The starting design was an 85-residue minibinder set against an SCP domain-containing protein from Tenacibaculum. All structures here were modelled, so every effect on binding is a prediction rather than a measurement.

Target sequence: MNNYPLKLLVLCCALILTSCSSNETEIVDNNPEMSITVSEKSIESDILTLINNYRVNNGFSSLSKLEVIKSQTNNHTNYMIEKNEVSHDFFYQRKEYLTQNASAVSVAENVAYGYSTAESVVNAWVKSDGHKKNIEGDFTHFDITAEKSVDGKWYFTNIFVKQ

Starting design: MVKLLRVEDISEEDDDDDEYVFYFEDDDGKEYSQTLSIYPDEDDDDDDMWIAYSPDGSGKFTREDIDLIIEYLKKNGYPSNYGFI

The predicted pose of the binder on its target:
């Protein structure tokens, strides 16, 4: 077997920076071509790490990822790209979904458009009192989706859940 | 077509942020507004991007609103590269 593309698998590819979890280091997929994991986009894992660093530095507990939250951040980021707008449209439906499927007792959401680095979007959220309140909230889990639209600009949805 | 009707500067002199209310008219002739705080992104790698946000975190920004806001700010001596939250 001599497909270095797959080996590019990266262990040459490695490490690219698994997010906090190498847990998903190997998520993926697969196959037909064996690949070493391609973890989530590095801007996503960097944002989650920066938020948890902020939380711990300010006396709050760090948060854990939760895959059912990712389904909702993915849906909403793609919705914003499709609509060409930044919004919290359908937030109550996402909250209801997470109540039913993640036992959420509270949910908060931050969105963004146009930032090009994890540091810039987290700094912007922390500068805004309403968005900072969500980052500092009494939550247990979070996740994020960042996607580029065809114009090359990133859209972000970050959701926080308390179980 | 959305139009920008007027912009009100509500910045406080002792604040580091510039703050504006942008007034728009939608295609149906209804007025709406967006309150926006802006400041330079102080990330050490991004010296030409500015941050724009709604202070209460409730903002809904269509691309038309964003384009009109950026056009106004550029004409008034601000950079043209922004992130919105």
């Amino acid at each position: 077997m001599n497909n270095y593309p797959l080996k590019l698998l990266v262990l040459c590819c490695a490490l690219i920076l698994t997010s906090c979890s190498s847990n998903e280091t190997e998520i993926v997929d697969n196959n037909p071509e064996m690949s070493i994991t391609v973890s989530e986009k590095s801007i996503e894992s960097d944002i989650l790490t920066l938020i948890n660093n902020y939380r711990v530095n300010n006396g709050f507990s760090s948060l854990s990822k939760l895959e059912v939250i990712k389904s909702q951040t993915n849906n909403h980021t793609n919705y914003m790209i499709e609509k060409n707008e930044v919004s919290h449209d359908f937030f109550y439906q996402r909250k209801e979904y997470l109540t039913q499927n993640a036992s959420a007792v509270s949910v908060a959401e931050n969105v963004a458009y146009g930032y090009s680095t994890a540091e810039s979007v987290v700094n912007a959220w922390v500068k805004s009192d309403g968005h900072k309140k969500n980052i500092e909230g009494d939550f247990t889990h979070f996740d994020i989706t960042a996607e580029k639209s065809v114009d090359g600009k990133w859209y972000f949805t970050n959701i926080f859940v308390k179980q | 077509m959305v139009k920008l009707l007027r912009v009100e500067d509500i910045s406080e002199e002792d604040d580091d942020d510039d703050e504006y209310v942008f007034y728009f008219e939608d295609d149906d002739g209804k007025e709406y507004s967006q309150t926006l705080s802006i400041y330079p992104d102080e990330d050490d790698d991004d010296d030409d991007m500015w941050i724009a946000y709604s202070p209460d975190g409730s903002g809904k920004f269509t691309r038309e609103d964003i384009d009109l806001i950026i056009e106004y700010l550029k004409k008034n001596g601000y950079p043209s590269n922004y992130g919105f939250i």

The binder's C-terminal strand lay along target Tyr113 and Tyr115, ending with Ile85 among mostly nonpolar target residues. Nearby, binder Phe61 and Arg63 made backbone hydrogen bonds to a target loop, while binder Lys60 formed salt bridges with target Glu85 and Asp89, and Arg63 with target Asp151. Binder Tyr39 and Asp43 faced a helical stretch of the target. Below, residues are the binder's unless assigned to the target.

Round 1 put glutamate in place of Phe84, which rested on target Tyr113 and paired with its backbone. Computed binding went down sharply, and no reliable pose emerged. Glutamate has the same backbone groups, so exchanging a ring for a charge was the likely problem.

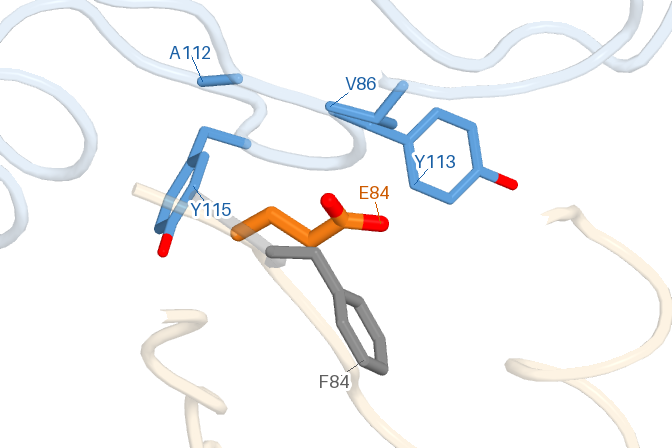
Glutamate (orange) in place of Phe84 (gray), overlaid on the earlier pose, with target Val86, Tyr113 and Tyr115 in blue. Only one of the repeated predictions is pictured each time, with dashes for its possible hydrogen bonds; some don't hold up in repeat predictions, and the text doesn't count them.

Round 2 tried tryptophan in place of Phe61, a loop residue bonded backbone to backbone with target Val86. Computed binding stayed about level. The binder shifted, keeping the hydrogen bond and laying the larger ring against that valine, apparently for little gain.

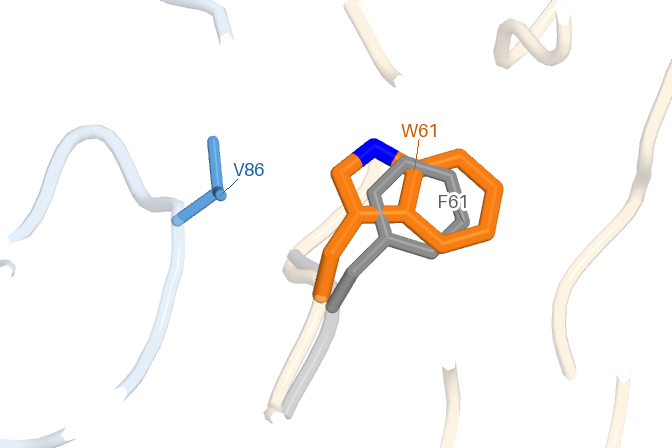
Tryptophan in place of Phe61, beside target Val86.

Round 3 placed arginine in place of Gly83, in the C-terminal strand, whose backbone hydrogen-bonded to target Tyr115. The variant was predicted to bind far more weakly and could not be positioned with confidence. There may have been no room for a long side chain.

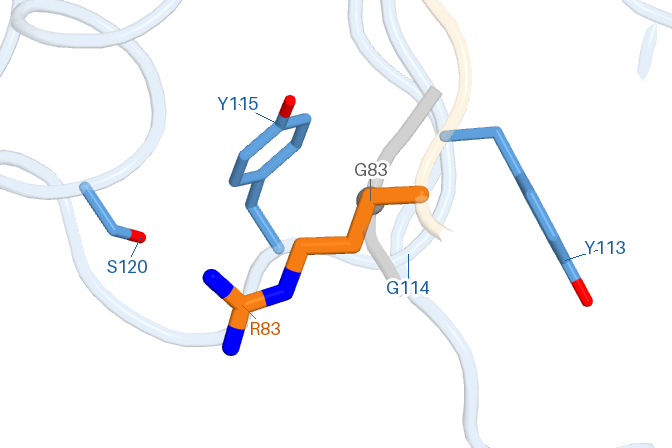
Arginine in place of Gly83, with target Tyr113, Gly114 and Tyr115.

In round 4, asparagine stood in place of Asp43, a loop residue close to the similarly charged target Glu119. The design performed about the same in silico. Asn43 touched target Asn123 in a shifted pose, and the result suggested that the repulsion had cost little.

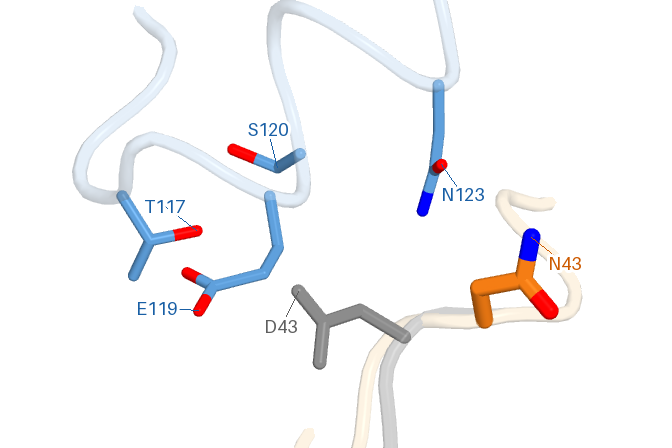
Asparagine in place of Asp43, with target Glu119 and Asn123.

Round 5 put tryptophan in place of Gly83, the backbone partner of target Tyr115. This swap underperformed heavily in silico, leaving the binding arrangement uncertain. A bulky ring probably kept the strand from lying close to the target.

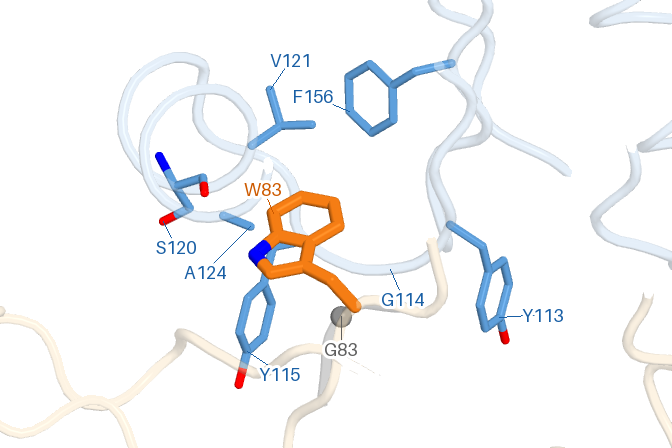
Tryptophan in place of Gly83, with target Tyr113, Tyr115 and Phe156.

Round 6 introduced glutamate in place of Ile66, a helix residue leaning on target Tyr113. Computed binding went down steeply. No dependable pose remained, plausibly because a carboxylate prefers water and makes a poor nonpolar partner for an aromatic ring.

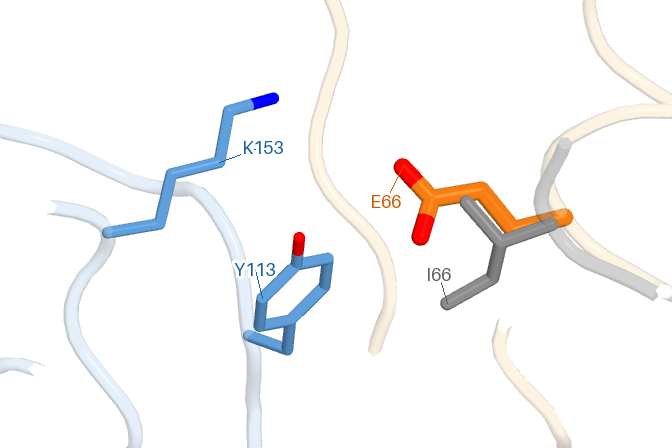
Glutamate in place of Ile66, with target Tyr113 and Lys153.

Round 7 tested lysine in place of Ile85, which nestled among target Ala112, Tyr115, Ala124, Trp125 and His131. The design was predicted to bind much more weakly, and its placement was unresolved. Burying a charge in this largely hydrophobic pocket was probably costly.

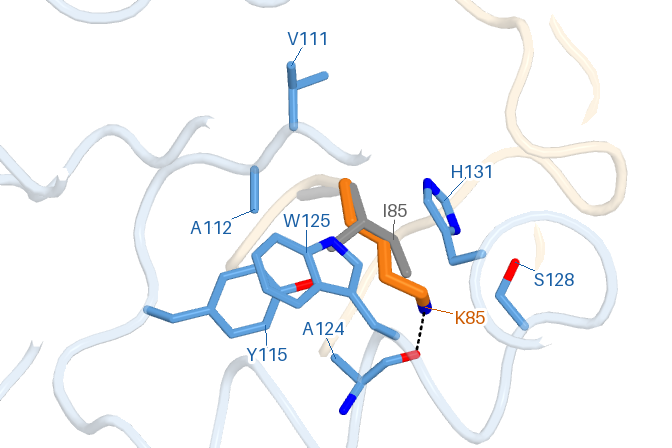
Lysine in place of Ile85, with target Ala112, Trp125 and His131.

Round 8 put aspartate in place of Phe61, at the backbone link to target Val86. It underperformed the running best in silico. The link survived a shift in pose, and Lys60 gained packing against target Glu85. The loss therefore seemed to lie in the side chain, perhaps from bringing negative charge to an already acidic target loop.

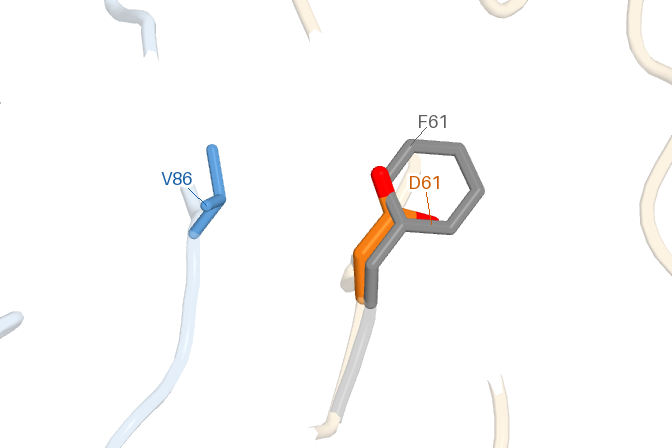
Aspartate in place of Phe61 beside target Val86, with the old binder overlaid on the new pose.

Round 9 used tyrosine in place of Gly83, where the strand hydrogen-bonded to target Tyr115. Computed binding went far down, with no trustworthy pose. As with arginine and tryptophan, crowding was a likely cause.

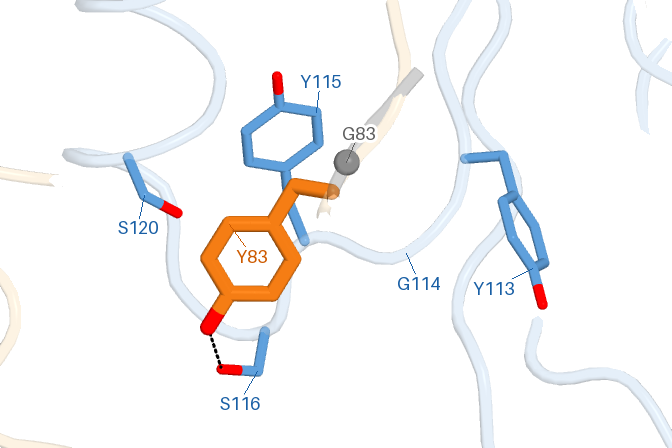
Tyrosine in place of Gly83, with target Tyr113, Gly114 and Tyr115.

Round 10 tried tyrosine in place of Ile85, in the pocket lined by target Ala112, Trp125 and their neighbours. The variant underperformed by a wide margin in silico and found no convincing placement. Taken with lysine, this suggested a pocket suited to something compact as well as nonpolar.

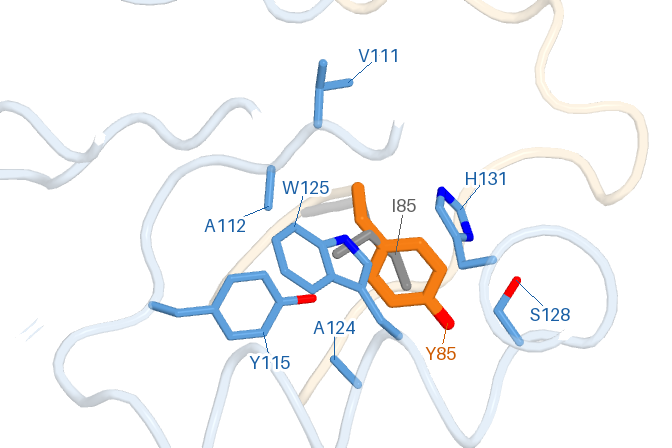
Tyrosine in place of Ile85, with target Tyr115, Ala124 and Trp125.

Round 11 put serine in place of Gly83, again at the hydrogen bond to target Tyr115. The design was predicted to bind far more weakly, and its pose was uncertain. Since even a small side chain was not tolerated, the strand may have needed glycine's close approach or its unusual backbone angles.

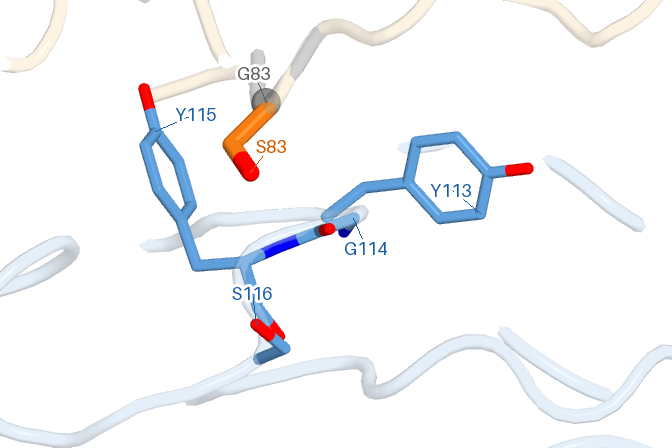
Serine in place of Gly83, overlaid on the earlier pose, with target Tyr113, Gly114 and Tyr115.

Round 12 tested tyrosine in place of Asp43, the acidic neighbour of target Glu119. Computed binding was essentially unchanged. The ring lay against target Glu119 and Asn123, and Asp41 gained a hydrogen bond to target Ser120, but these additions apparently counted for little.

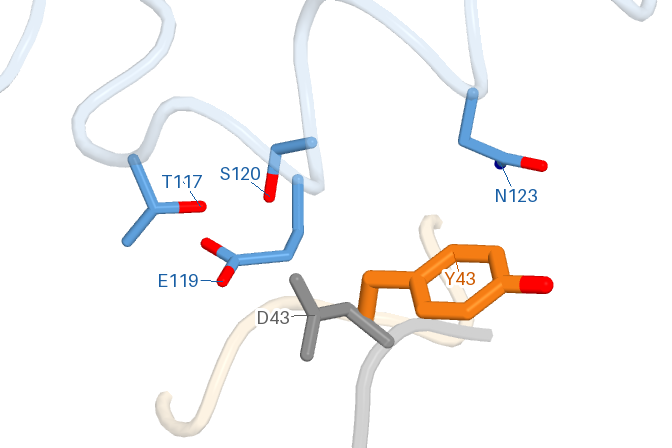
Tyrosine in place of Asp43, with target Glu119, Ser120 and Asn123.

Round 13 put phenylalanine in place of Tyr39, a strand residue lying against target Lys127. Computed binding went up, and this variant replaced the starting design as the running best. The ring still met that lysine, though the pose shifted. Losing the hydroxyl may have made the ring easier to bury, but the contacts alone did not explain the gain.

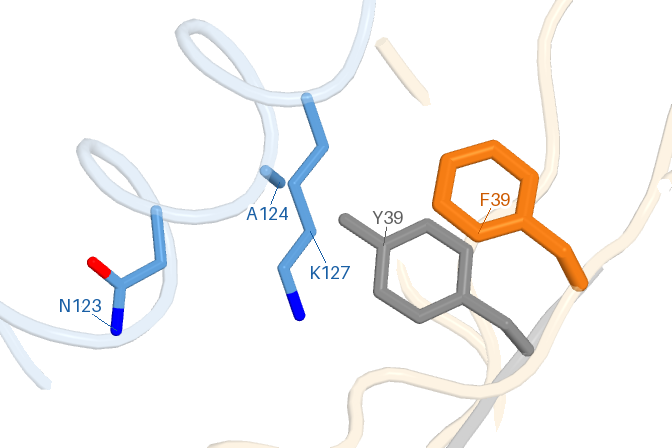
Phenylalanine in place of Tyr39, with target Asn123, Ala124 and Lys127.

Round 14 kept Phe39 and added glutamate in place of Pro40 and phenylalanine in place of Ile66. The strand proline had no lasting target contact, while the isoleucine rested on target Tyr113. The pair underperformed in silico and was dropped. Glu40 only grazed target Lys127, and Phe66 reached target Val86 as well as Tyr113. Lost proline rigidity or added bulk in the helix could have been responsible, but neither swap was tested alone.

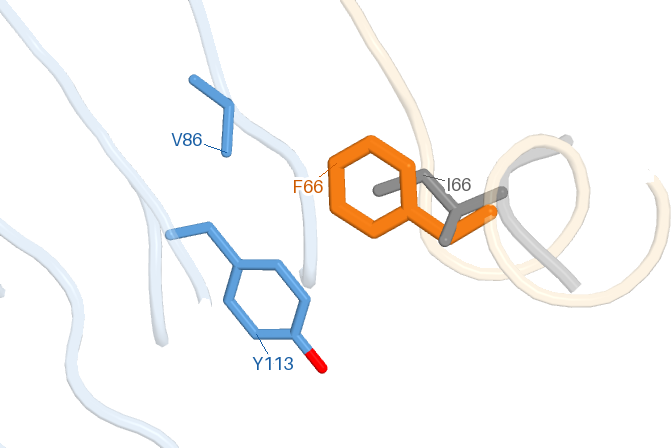
Phenylalanine in place of Ile66, with target Val86 and Tyr113.

Round 15 tried serine in place of Thr62, a loop residue in faint contact with target Asn84 and Glu85. The variant was predicted to bind about as tightly as the running best and was not kept. Serine brushed the same residues, so threonine's methyl group probably contributed little.

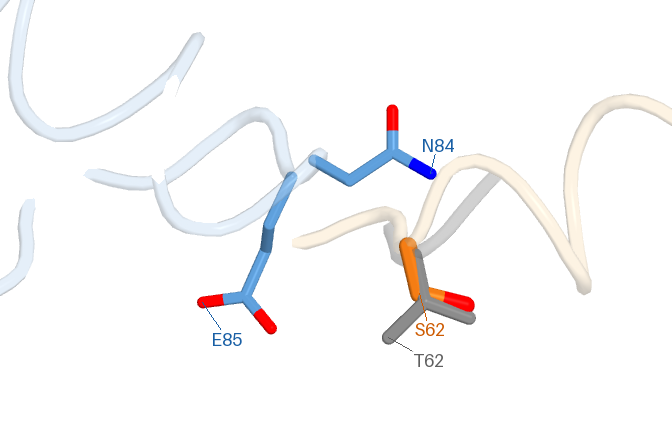
Serine in place of Thr62, with target Asn84 and Glu85.

Round 16 combined leucine in place of Asp43 with threonine in place of Ile51. In the running best, Asp43 formed a salt bridge with target Lys127, and Ile51, on a strand, touched target Ala124. Computed binding went up greatly, and both swaps were kept. Leu43 gave up the salt bridge and settled against target Glu119 and Asn123. Thr51 contacted target Ala124 and Tyr115, hydrogen-bonding to the latter. Elsewhere, Phe39 reached target Ala124, and new hydrogen bonds joined the Pro40 backbone to target Lys127 and Asp41 to target Asn123. A closer fit along the target helix probably explained the gain, though neither swap could be credited alone.

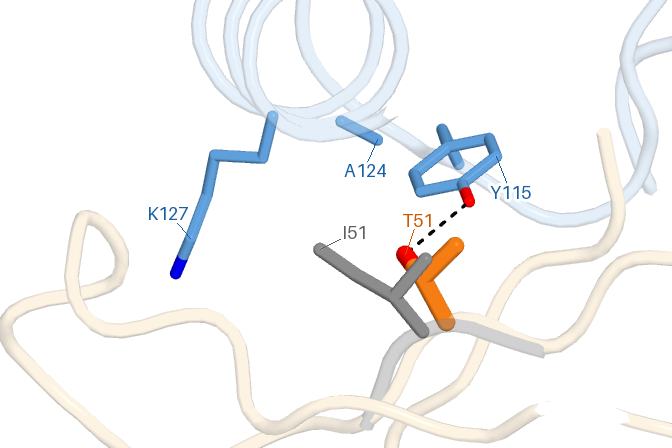
Threonine in place of Ile51, with target Tyr115, Ala124 and Lys127.

That design was the best overall. Carrying Phe39, Leu43 and Thr51, it had a confidently modelled interface and was predicted to bind far more tightly than the start.

Final design: MVKLLRVEDISEEDDDDDEYVFYFEDDDGKEYSQTLSIFPDELDDDDDMWTAYSPDGSGKFTREDIDLIIEYLKKNGYPSNYGFI

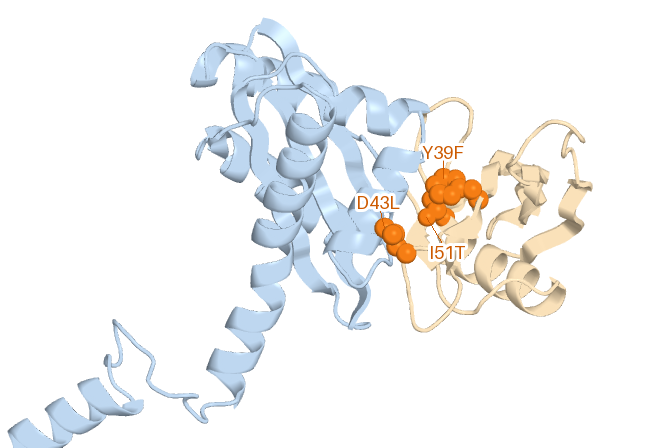
The final complex, with the target pale blue, the binder pale orange and the changed side chains Phe39, Leu43 and Thr51 as orange spheres.

The predictions favored a binder whose strand lay close along target Tyr113 and Tyr115, with glycine at 83, phenylalanine rather than an acid at 84, and a compact hydrophobic side chain at 85. Nonpolar Ile66 suited target Tyr113, and either aromatic residue tried at 61 suited the link to target Val86. Lys60 and Arg63 kept their salt bridges to target acids, although neither was varied. Facing the target helix, the preference was for phenylalanine at 39 and for leucine at 43 together with a small hydrogen-bonding threonine at 51. The changes to avoid, on these predictions, were a side chain at 83, lysine or tyrosine at 85, and negative charge at 61, 66 or 84.